Nanobody variants against an Asgard winged helix protein

The site on this winged helix DNA-binding domain-containing protein from the Asgard group posed a mixed chemical problem. A loop presented a tryptophan beside an arginine, while the neighboring strands and helix interspersed nonpolar side chains with charged ones. A binder therefore had to cover hydrophobic surface without leaving buried charges unpaired. Every structure and binding effect described here was predicted by computation, not measured.

Target sequence: MLTVSDSLTLSAEEKVFQSQPRFSIMYLLFLKRRIGFIELKHLLGLTPGNLDHHIRKLEEIRLVHSRRTISWRPLVVVEITPSGAETFREYIFKLKGLLAGIPDKLLHETNG

Starting nanobody (VHH) sequence: DVQLVESGGGLVQPGGSLRLSCAASGFTVRSRDMGWFRQAPGKEREFIGGIEPYGDTTYYAVSVKGRFTISRDNSKNTLYLQMNSLRPEDTAVYYCAARDFSRDVGGGPQIYWGQGTLVTVSS

Structure prediction before any mutation:
């Protein structure tokens, strides 16, 4: 079980998940493993350039891999790597630990 | 069970119009990159056009651009091909196809094909 201190300290790799677009990319890929670039663009509501930027950031630290696929037209497929899945899993454990540390009493307080 | 079933083929005169349907089951047409192909007698299967997942962006082969229109009806889980200004060279068996990238392990996406529907353009 991670301590609160461990959960508040992020590795360099985990800091990339603080970007909402990059968290969303990793979340979807953790669930689906492989998604086409066009589908990701539509699901996240991003421009092609903005999506490409975020995918490249994740690829630089080897959390995802993008490749061209051979079909009736060239398309890009983005997939999570084994290290990406492990890194994201560890991040999610830290988040769960942080959330479990909030007493339910604080969540249910009212001012009325 | 992914299944694609084309319908709407038949005999039509040059200059005429025809609408083909592709009813899908086992997946949601909204979520897939889908397309239409055709195969004339003695020729290889030819891509005619496609539609992007989750959007209305369509794209077409030069041979049919401006004459053919692809659309989908997500409530009926059906892809359509509206063919206008038909010519004898449009005579072919027309196929609906869908791609599944979740199973692409480096050899290309899984492609699901319909059985085809025959369109004959003749006076």
């Amino acid at each position: 079980m991670l301590t609160v201190s461990d959960s508040l300290t992020l590795s360099a790799e985990e800091k990339v998940f603080q970007s909402q677009p990059r968290f969303s990319i990793m979340y979807l890929l953790f669930l689906k493993r492989r998604i086409g670039f066009i589908e990701l663009k539509h699901l996240l509501g991003l421009t092609p350039g903005n999506l490409d930027h975020h995918i490249r950031k994740l690829e630089e630290i080897r959390l995802v891999h993008s490749r061209r696929t051979i079909s009736w037209r060239p398309l890009v497929v983005v997939e999570i790597t084994p290290s990406g899945a492990e890194t994201f899993r560890e991040y999610i454990f830290k988040l769960k630990g942080l959330l479990a540390g909030i007493p339910d009493k604080l969540l249910h307080e009212t001012n009325g | 069970d992914v299944q694609l079933v084309e319908s709407g083929g038949g005999l039509v005169q040059p200059g005429g119009s025809l609408r083909l349907s592709c009813a899908a089951s086992g997946f949601t047409v909204r979520s897939r990159d889908m397309g239409w192909f055709r195969q004339a007698p003695g020729k290889e299967r030819e891509f005619i056009g496609g539609i992007e997942p989750y959007g209305d962006t369509t794209y077409y082969a030069v041979s049919v651009k401006g004459r053919f229109t692809i659309s989908r009806d997500n409530s009926k889980n059906t892809l359509y091909l509206q063919m206008n200004s038909l010519r004898p060279e449009d005579t072919a068996v027309y196929y609906c196809a869908a791609r599944d990238f979740s199973r692409d392990v480096g050899g290309g996406p899984q492609i699901y094909w319909g059985q085809g529907t025959l369109v004959t353009v003749s006076s």

Residues were numbered sequentially along each chain, not by an antibody scheme. In the starting model, binder residues Phe37, Phe47, Ala97, Arg99 and Ile111 surrounded Trp72 in the target loop. The binder's CDR2 met that loop and the helix bearing Ile38, Glu39, His42 and Leu43, while CDR3 reached the strands bearing Arg34, Arg67, Thr69, Leu75 and Val77. Each design was made from, and compared with, the reference, meaning the best design up to that point.

G55S appeared inconsequential for predicted binding. Gly55 in CDR2 had only grazed target His42, whereas serine lay against it and formed a hydrogen bond. Such a bond may gain little when it replaces bonds to water. The starting design remained the reference.

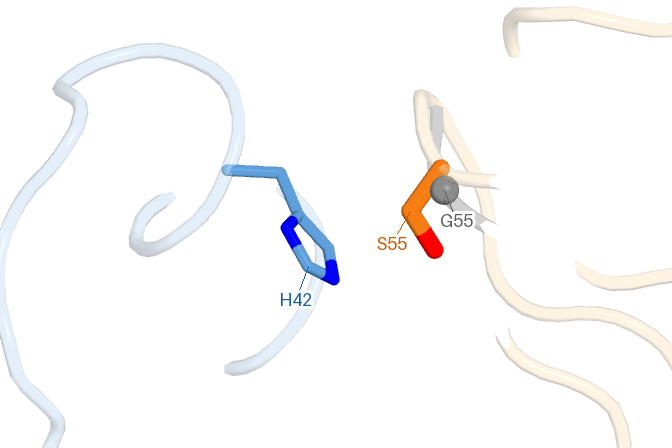
G55S is shown beside target His42, with the old side chain in gray, the new one in orange and the target in blue. Each close-up shows one of several predicted models, with close polar atoms joined by dashes; some don't hold up in repeat predictions, and the text doesn't count them.

For Y54N/D104N/P109L, the predicted effect on binding was strongly unfavorable. Binder Tyr54 had rested on the target helix, Asp104 had formed a salt bridge with target Arg67, and Pro109 had contacted target Ser71. The variant could not be placed reliably on the target. Loss of the ring or the charge was a plausible cause, but the mutations were not separated.

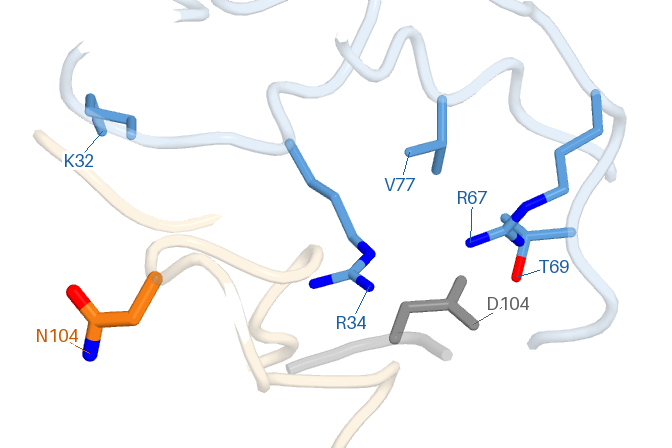
D104N is overlaid on the reference pose near target Lys32, Arg34, Arg67, Thr69 and Val77.

In brief, the prediction for S31G/Y54W/F101Y was much worse. Ser31 in CDR1 had been marginal to the interface, but binder Tyr54 had covered part of the helix and Phe101 had sat on target Thr69, Leu75 and Val77. No dependable binding geometry emerged. Keeping both positions aromatic was not enough, although no single mutation could be blamed.

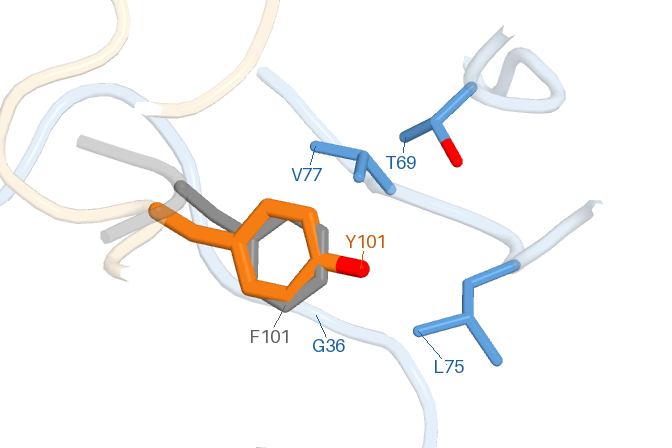
F101Y is shown with target Gly36, Thr69, Leu75 and Val77.

Introducing Y59W produced a decline in predicted binding. Tyr59 in CDR2 had hydrogen-bonded to target Trp72 and Arg73 and leaned against the arginine. With tryptophan there, the binder's placement became uncertain, possibly because the larger ring lacked the hydroxyl and could not reproduce those bonds.

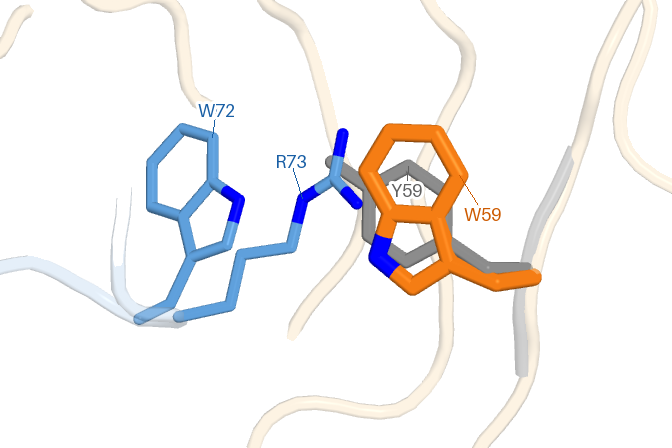
Y59W is overlaid on the reference pose beside target Trp72 and Arg73.

The F101D mutant was predicted to bind the target more avidly than the reference. In CDR3, Asp101 gave up the phenylalanine's contacts with target Leu75 and Val77 but stayed against Thr69 and hydrogen-bonded to it. Binder Asp33 gained a hydrogen bond to target Trp72, a salt bridge with Arg73 and contact with Leu75. In exchange, binder Glu52 and Tyr54 left target Ile38 and Leu43, respectively, and binder Arg99 lost its hydrogen bond to target Ser71. The new carboxylate may have offset the charge of Arg99, which had sat close to target Arg73. This design became the reference.

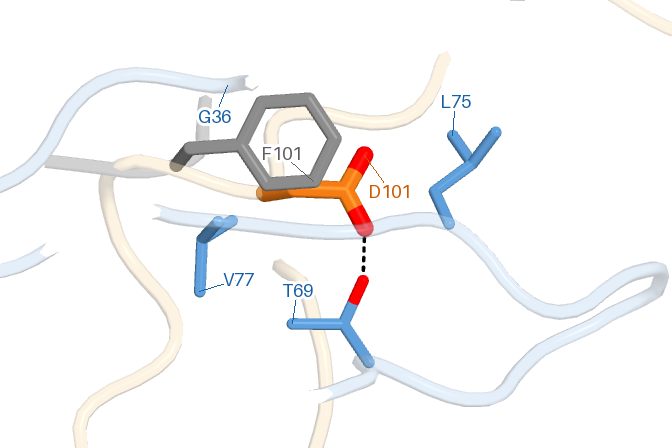
F101D is shown with target Gly36, Thr69, Leu75 and Val77.

S102E/D104Y/V105T in the binder was expected to lower affinity sharply. Ser102 and Asp104 had tied CDR3 to target Arg34 through backbone hydrogen bonds, and Asp104 had also paired with target Arg67, while Val105 was peripheral. The variant had no trustworthy pose. Removal of the salt bridge was one possible cause.

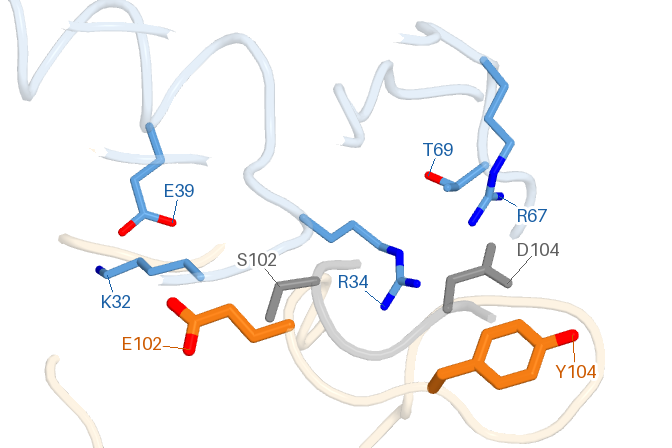
D104Y and S102E are overlaid on the reference pose near target Lys32, Arg34, Glu39, Arg67 and Thr69.

R99L appeared highly detrimental to predicted binding. In the reference, binder Arg99 had hydrogen-bonded to target Thr69 and to the backbone of Thr69 and Arg73, while lying across Ser71, Trp72 and Leu75. A leucine side chain could supply none of those bonds, and the complex was no longer well defined. The mutation may also have left binder Asp101 without a compensating charge.

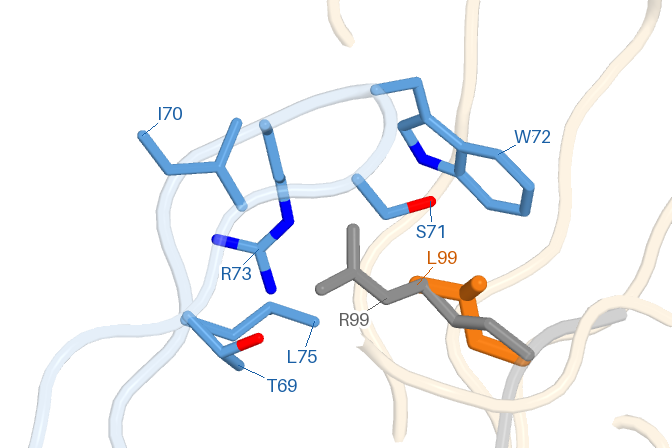
R99L is shown with target Thr69, Ile70, Ser71, Trp72, Arg73 and Leu75.

For D104Y alone, the computed effect on binding was strongly unfavorable. Tyrosine removed the carboxylate that had paired with target Arg67 and put a bulky ring beside target Thr69, and no credible complex resulted. This mutation could by itself have accounted for the outcome of S102E/D104Y/V105T, though that did not show the other two to be harmless.

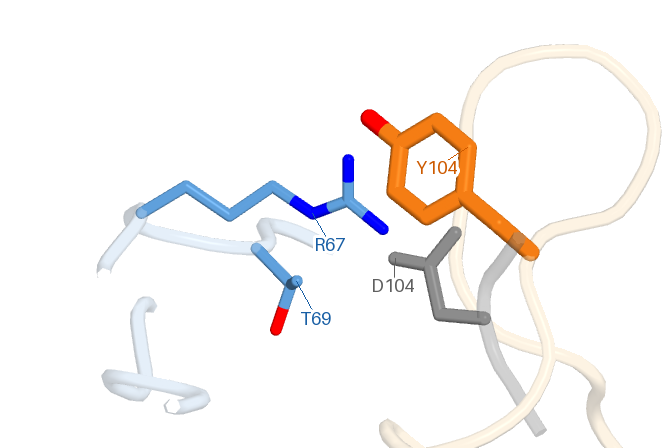
D104Y is shown with target Arg67 and Thr69.

Put simply, Y54Q was predicted to be far worse. Binder Tyr54 had rested against Glu39 and His42 on the target helix, and the glutamine variant found no settled position. A flexible amide was probably a poor substitute for the broad, rigid face of the ring.

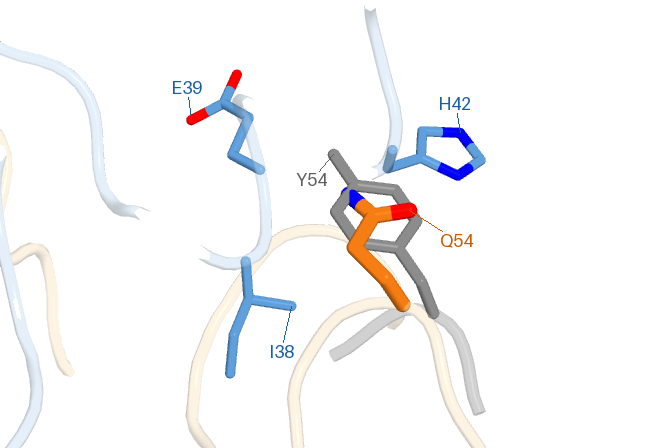
Y54Q is overlaid on the reference pose near target Ile38, Glu39 and His42.

Introducing D33G/G35Q/Y59F brought a steep decline in modelled binding. The mutations removed the binder carboxylate paired with target Arg73, added a side chain where binder Gly35 had skirted Trp72, and deleted the hydroxyl of a tyrosine bonded to both target residues. Any of these could have explained why the binder's orientation became unclear.

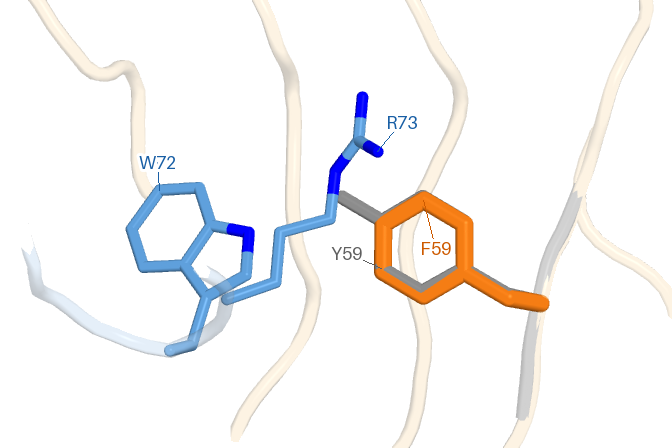
Y59F is overlaid on the reference pose beside target Trp72 and Arg73.

The R99W/R103D/V105I mutant was predicted to bind far less avidly than the reference. Binder Arg103 and Val105 had only brushed the target strands, whereas Arg99 had been closely engaged with the loop and target Thr69. That made the tryptophan a natural suspect, but the variant gave no reliable structure and the mutation was not isolated.

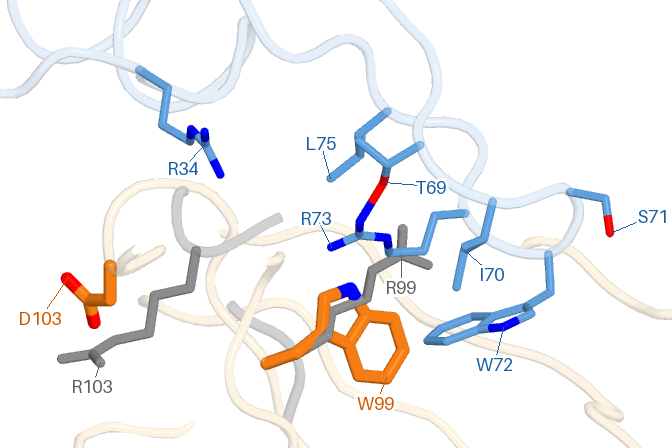
R99W and R103D are shown with target Arg34, Thr69 through Arg73, and Leu75.

G55S, now in the binder carrying Asp101, was expected to leave affinity essentially intact. Neither glycine nor serine kept a persistent contact with the target in this background, consistent with a position at the rim of the interface. The F101D design remained the reference.

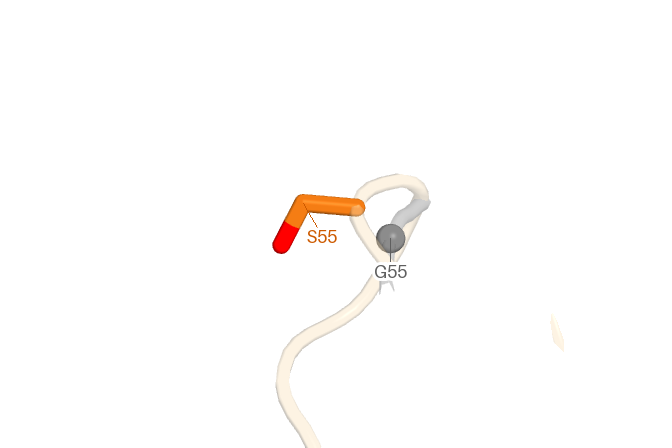
G55S is shown with no target residue near enough to be drawn.

A97M appeared severely detrimental to computed binding. Ala97, at the base of CDR3, had set its methyl group against target Trp72. The methionine variant could not be positioned with confidence, which suggested that the longer side chain took up space the tryptophan needed.

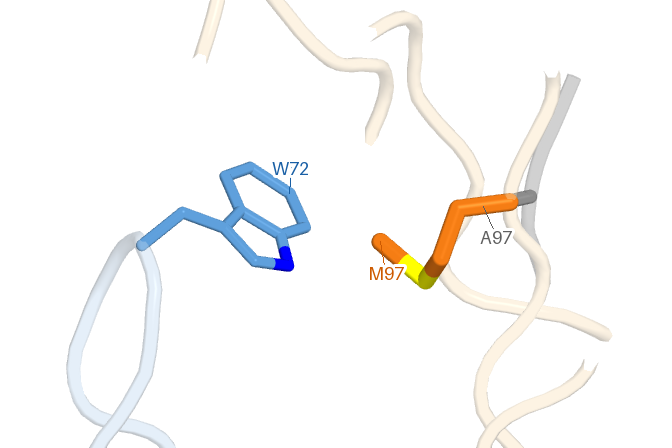
A97M is shown with target Trp72.

For R30S, the prediction was no appreciable effect on binding. Arg30 in CDR1 had made only glancing contact with target His42, and serine made no lasting contact at all. The arginine apparently contributed little, and the mutation was not carried forward.

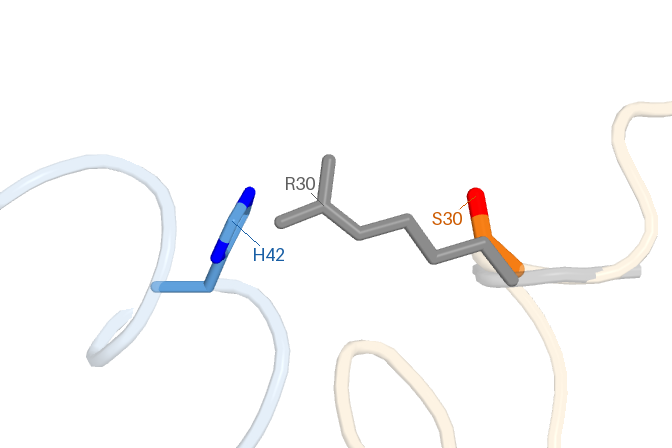
R30S is shown with target His42.

In short, the prediction for E52W was far worse. Glu52 in CDR2 had lain against target Arg73 and formed a salt bridge with it, and the variant lacked a convincing pose. Tryptophan can stack on arginine, but here that evidently did not make up for the lost charge or the added bulk.

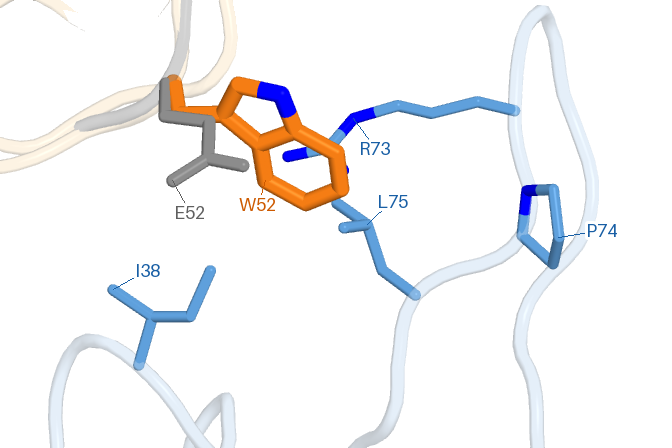
E52W is overlaid on the reference pose near target Ile38, Arg73, Pro74 and Leu75.

Introducing G55S/R99L/D101F gave a large improvement in predicted binding. Leu99 lost the arginine's hydrogen bonds but stayed against target Ser71 and Trp72. The restored Phe101 covered target Thr69, Leu75 and Val77 and now also reached Ile35 and Gly36. In CDR2, Ser55 met target His42, Glu52 gained contact with Ile38 and a hydrogen bond to His42, and Pro53 settled against Glu39. Binder Asp33 lost its interactions with target Trp72, Arg73 and Leu75. This design became the reference.

Because R99L had been strongly unfavorable beside Asp101, binder positions 99 and 101 seemed to be coupled. One reading was that arginine and aspartate balanced each other's charge, whereas leucine and phenylalanine formed a nonpolar surface that suited the target better still. The mixed pairs would have had neither advantage.

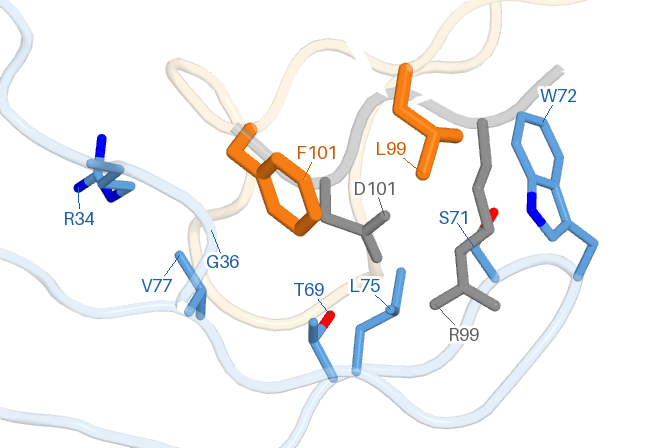
D101F and R99L are shown with target Arg34, Gly36, Thr69, Ser71, Trp72, Leu75 and Val77.

The F101L/D104F/Q110K mutant was predicted to bind much less avidly than the new reference. It shrank the side chain covering the target strands and removed the charge paired with target Arg67, while binder Gln110 had made no stable contact. Its binding geometry was unresolved. The earlier D104Y result pointed toward D104F, without excluding the others.

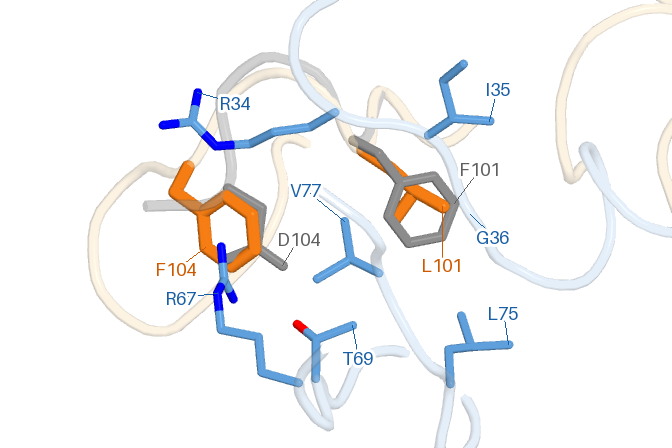
F101L and D104F are overlaid on the reference pose near target Arg34, Ile35, Gly36, Arg67, Thr69, Leu75 and Val77.

D33A/A97Y/V105D in the binder was expected to lower affinity greatly. Binder Asp33 and Val105 had been at the fringe of the reference interface, whereas Ala97 had directly contacted target Trp72. No reliable complex was obtained. Crowding by tyrosine would have been consistent with A97M, although it was not tested alone.

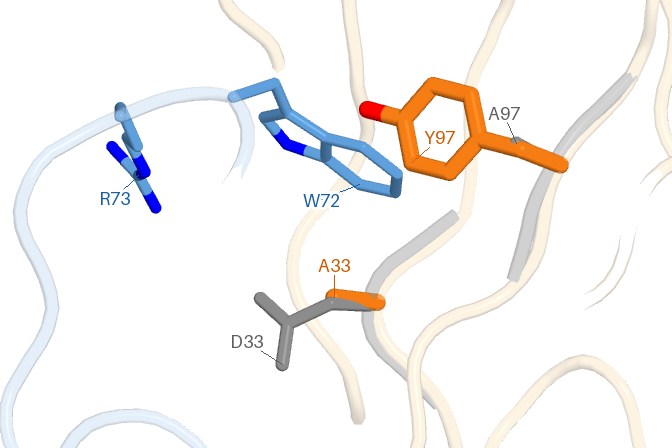
A97Y and D33A are overlaid on the reference pose beside target Trp72 and Arg73.

The best design overall was the one produced by G55S/R99L/D101F. Because position 101 had returned to phenylalanine, it differed from the start only by G55S/R99L. Its predicted binding was far better than that of the start, and its interface was modelled with moderate confidence. Since G55S alone had changed little, the gain most likely came from placing Leu99 alongside Phe101.

Final sequence: DVQLVESGGGLVQPGGSLRLSCAASGFTVRSRDMGWFRQAPGKEREFIGGIEPYSDTTYYAVSVKGRFTISRDNSKNTLYLQMNSLRPEDTAVYYCAALDFSRDVGGGPQIYWGQGTLVTVSS

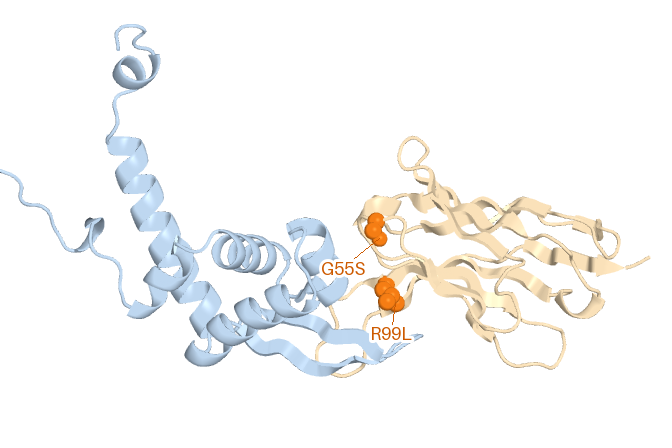
The whole final complex is shown with the target in pale blue, the binder in pale orange and the side chains that differ from the start as orange spheres.

Taken together, the predictions favored a binder that enclosed target Trp72 with nonpolar side chains: framework Phe37 and Phe47, a small Ala97, and Leu99, accompanied by Phe101 on the adjacent target strands. Around this core they favored acidic partners for the target's arginines, Glu52 for Arg73 and Asp104 for Arg67, with backbone hydrogen bonds from binder positions 102 and 104 to target Arg34. They also favored binder Tyr59 for hydrogen bonding to the loop, and Pro53 and Tyr54 lay against the helix, while peripheral positions 30 and 55 tolerated serine. The predictions disfavored bulk at position 97, aromatic replacements for Glu52 or Asp104, glutamine at 54 and tryptophan at 59. They also argued for choosing positions 99 and 101 together, since leucine at 99 was strongly favored with phenylalanine at 101 and strongly disfavored with aspartate.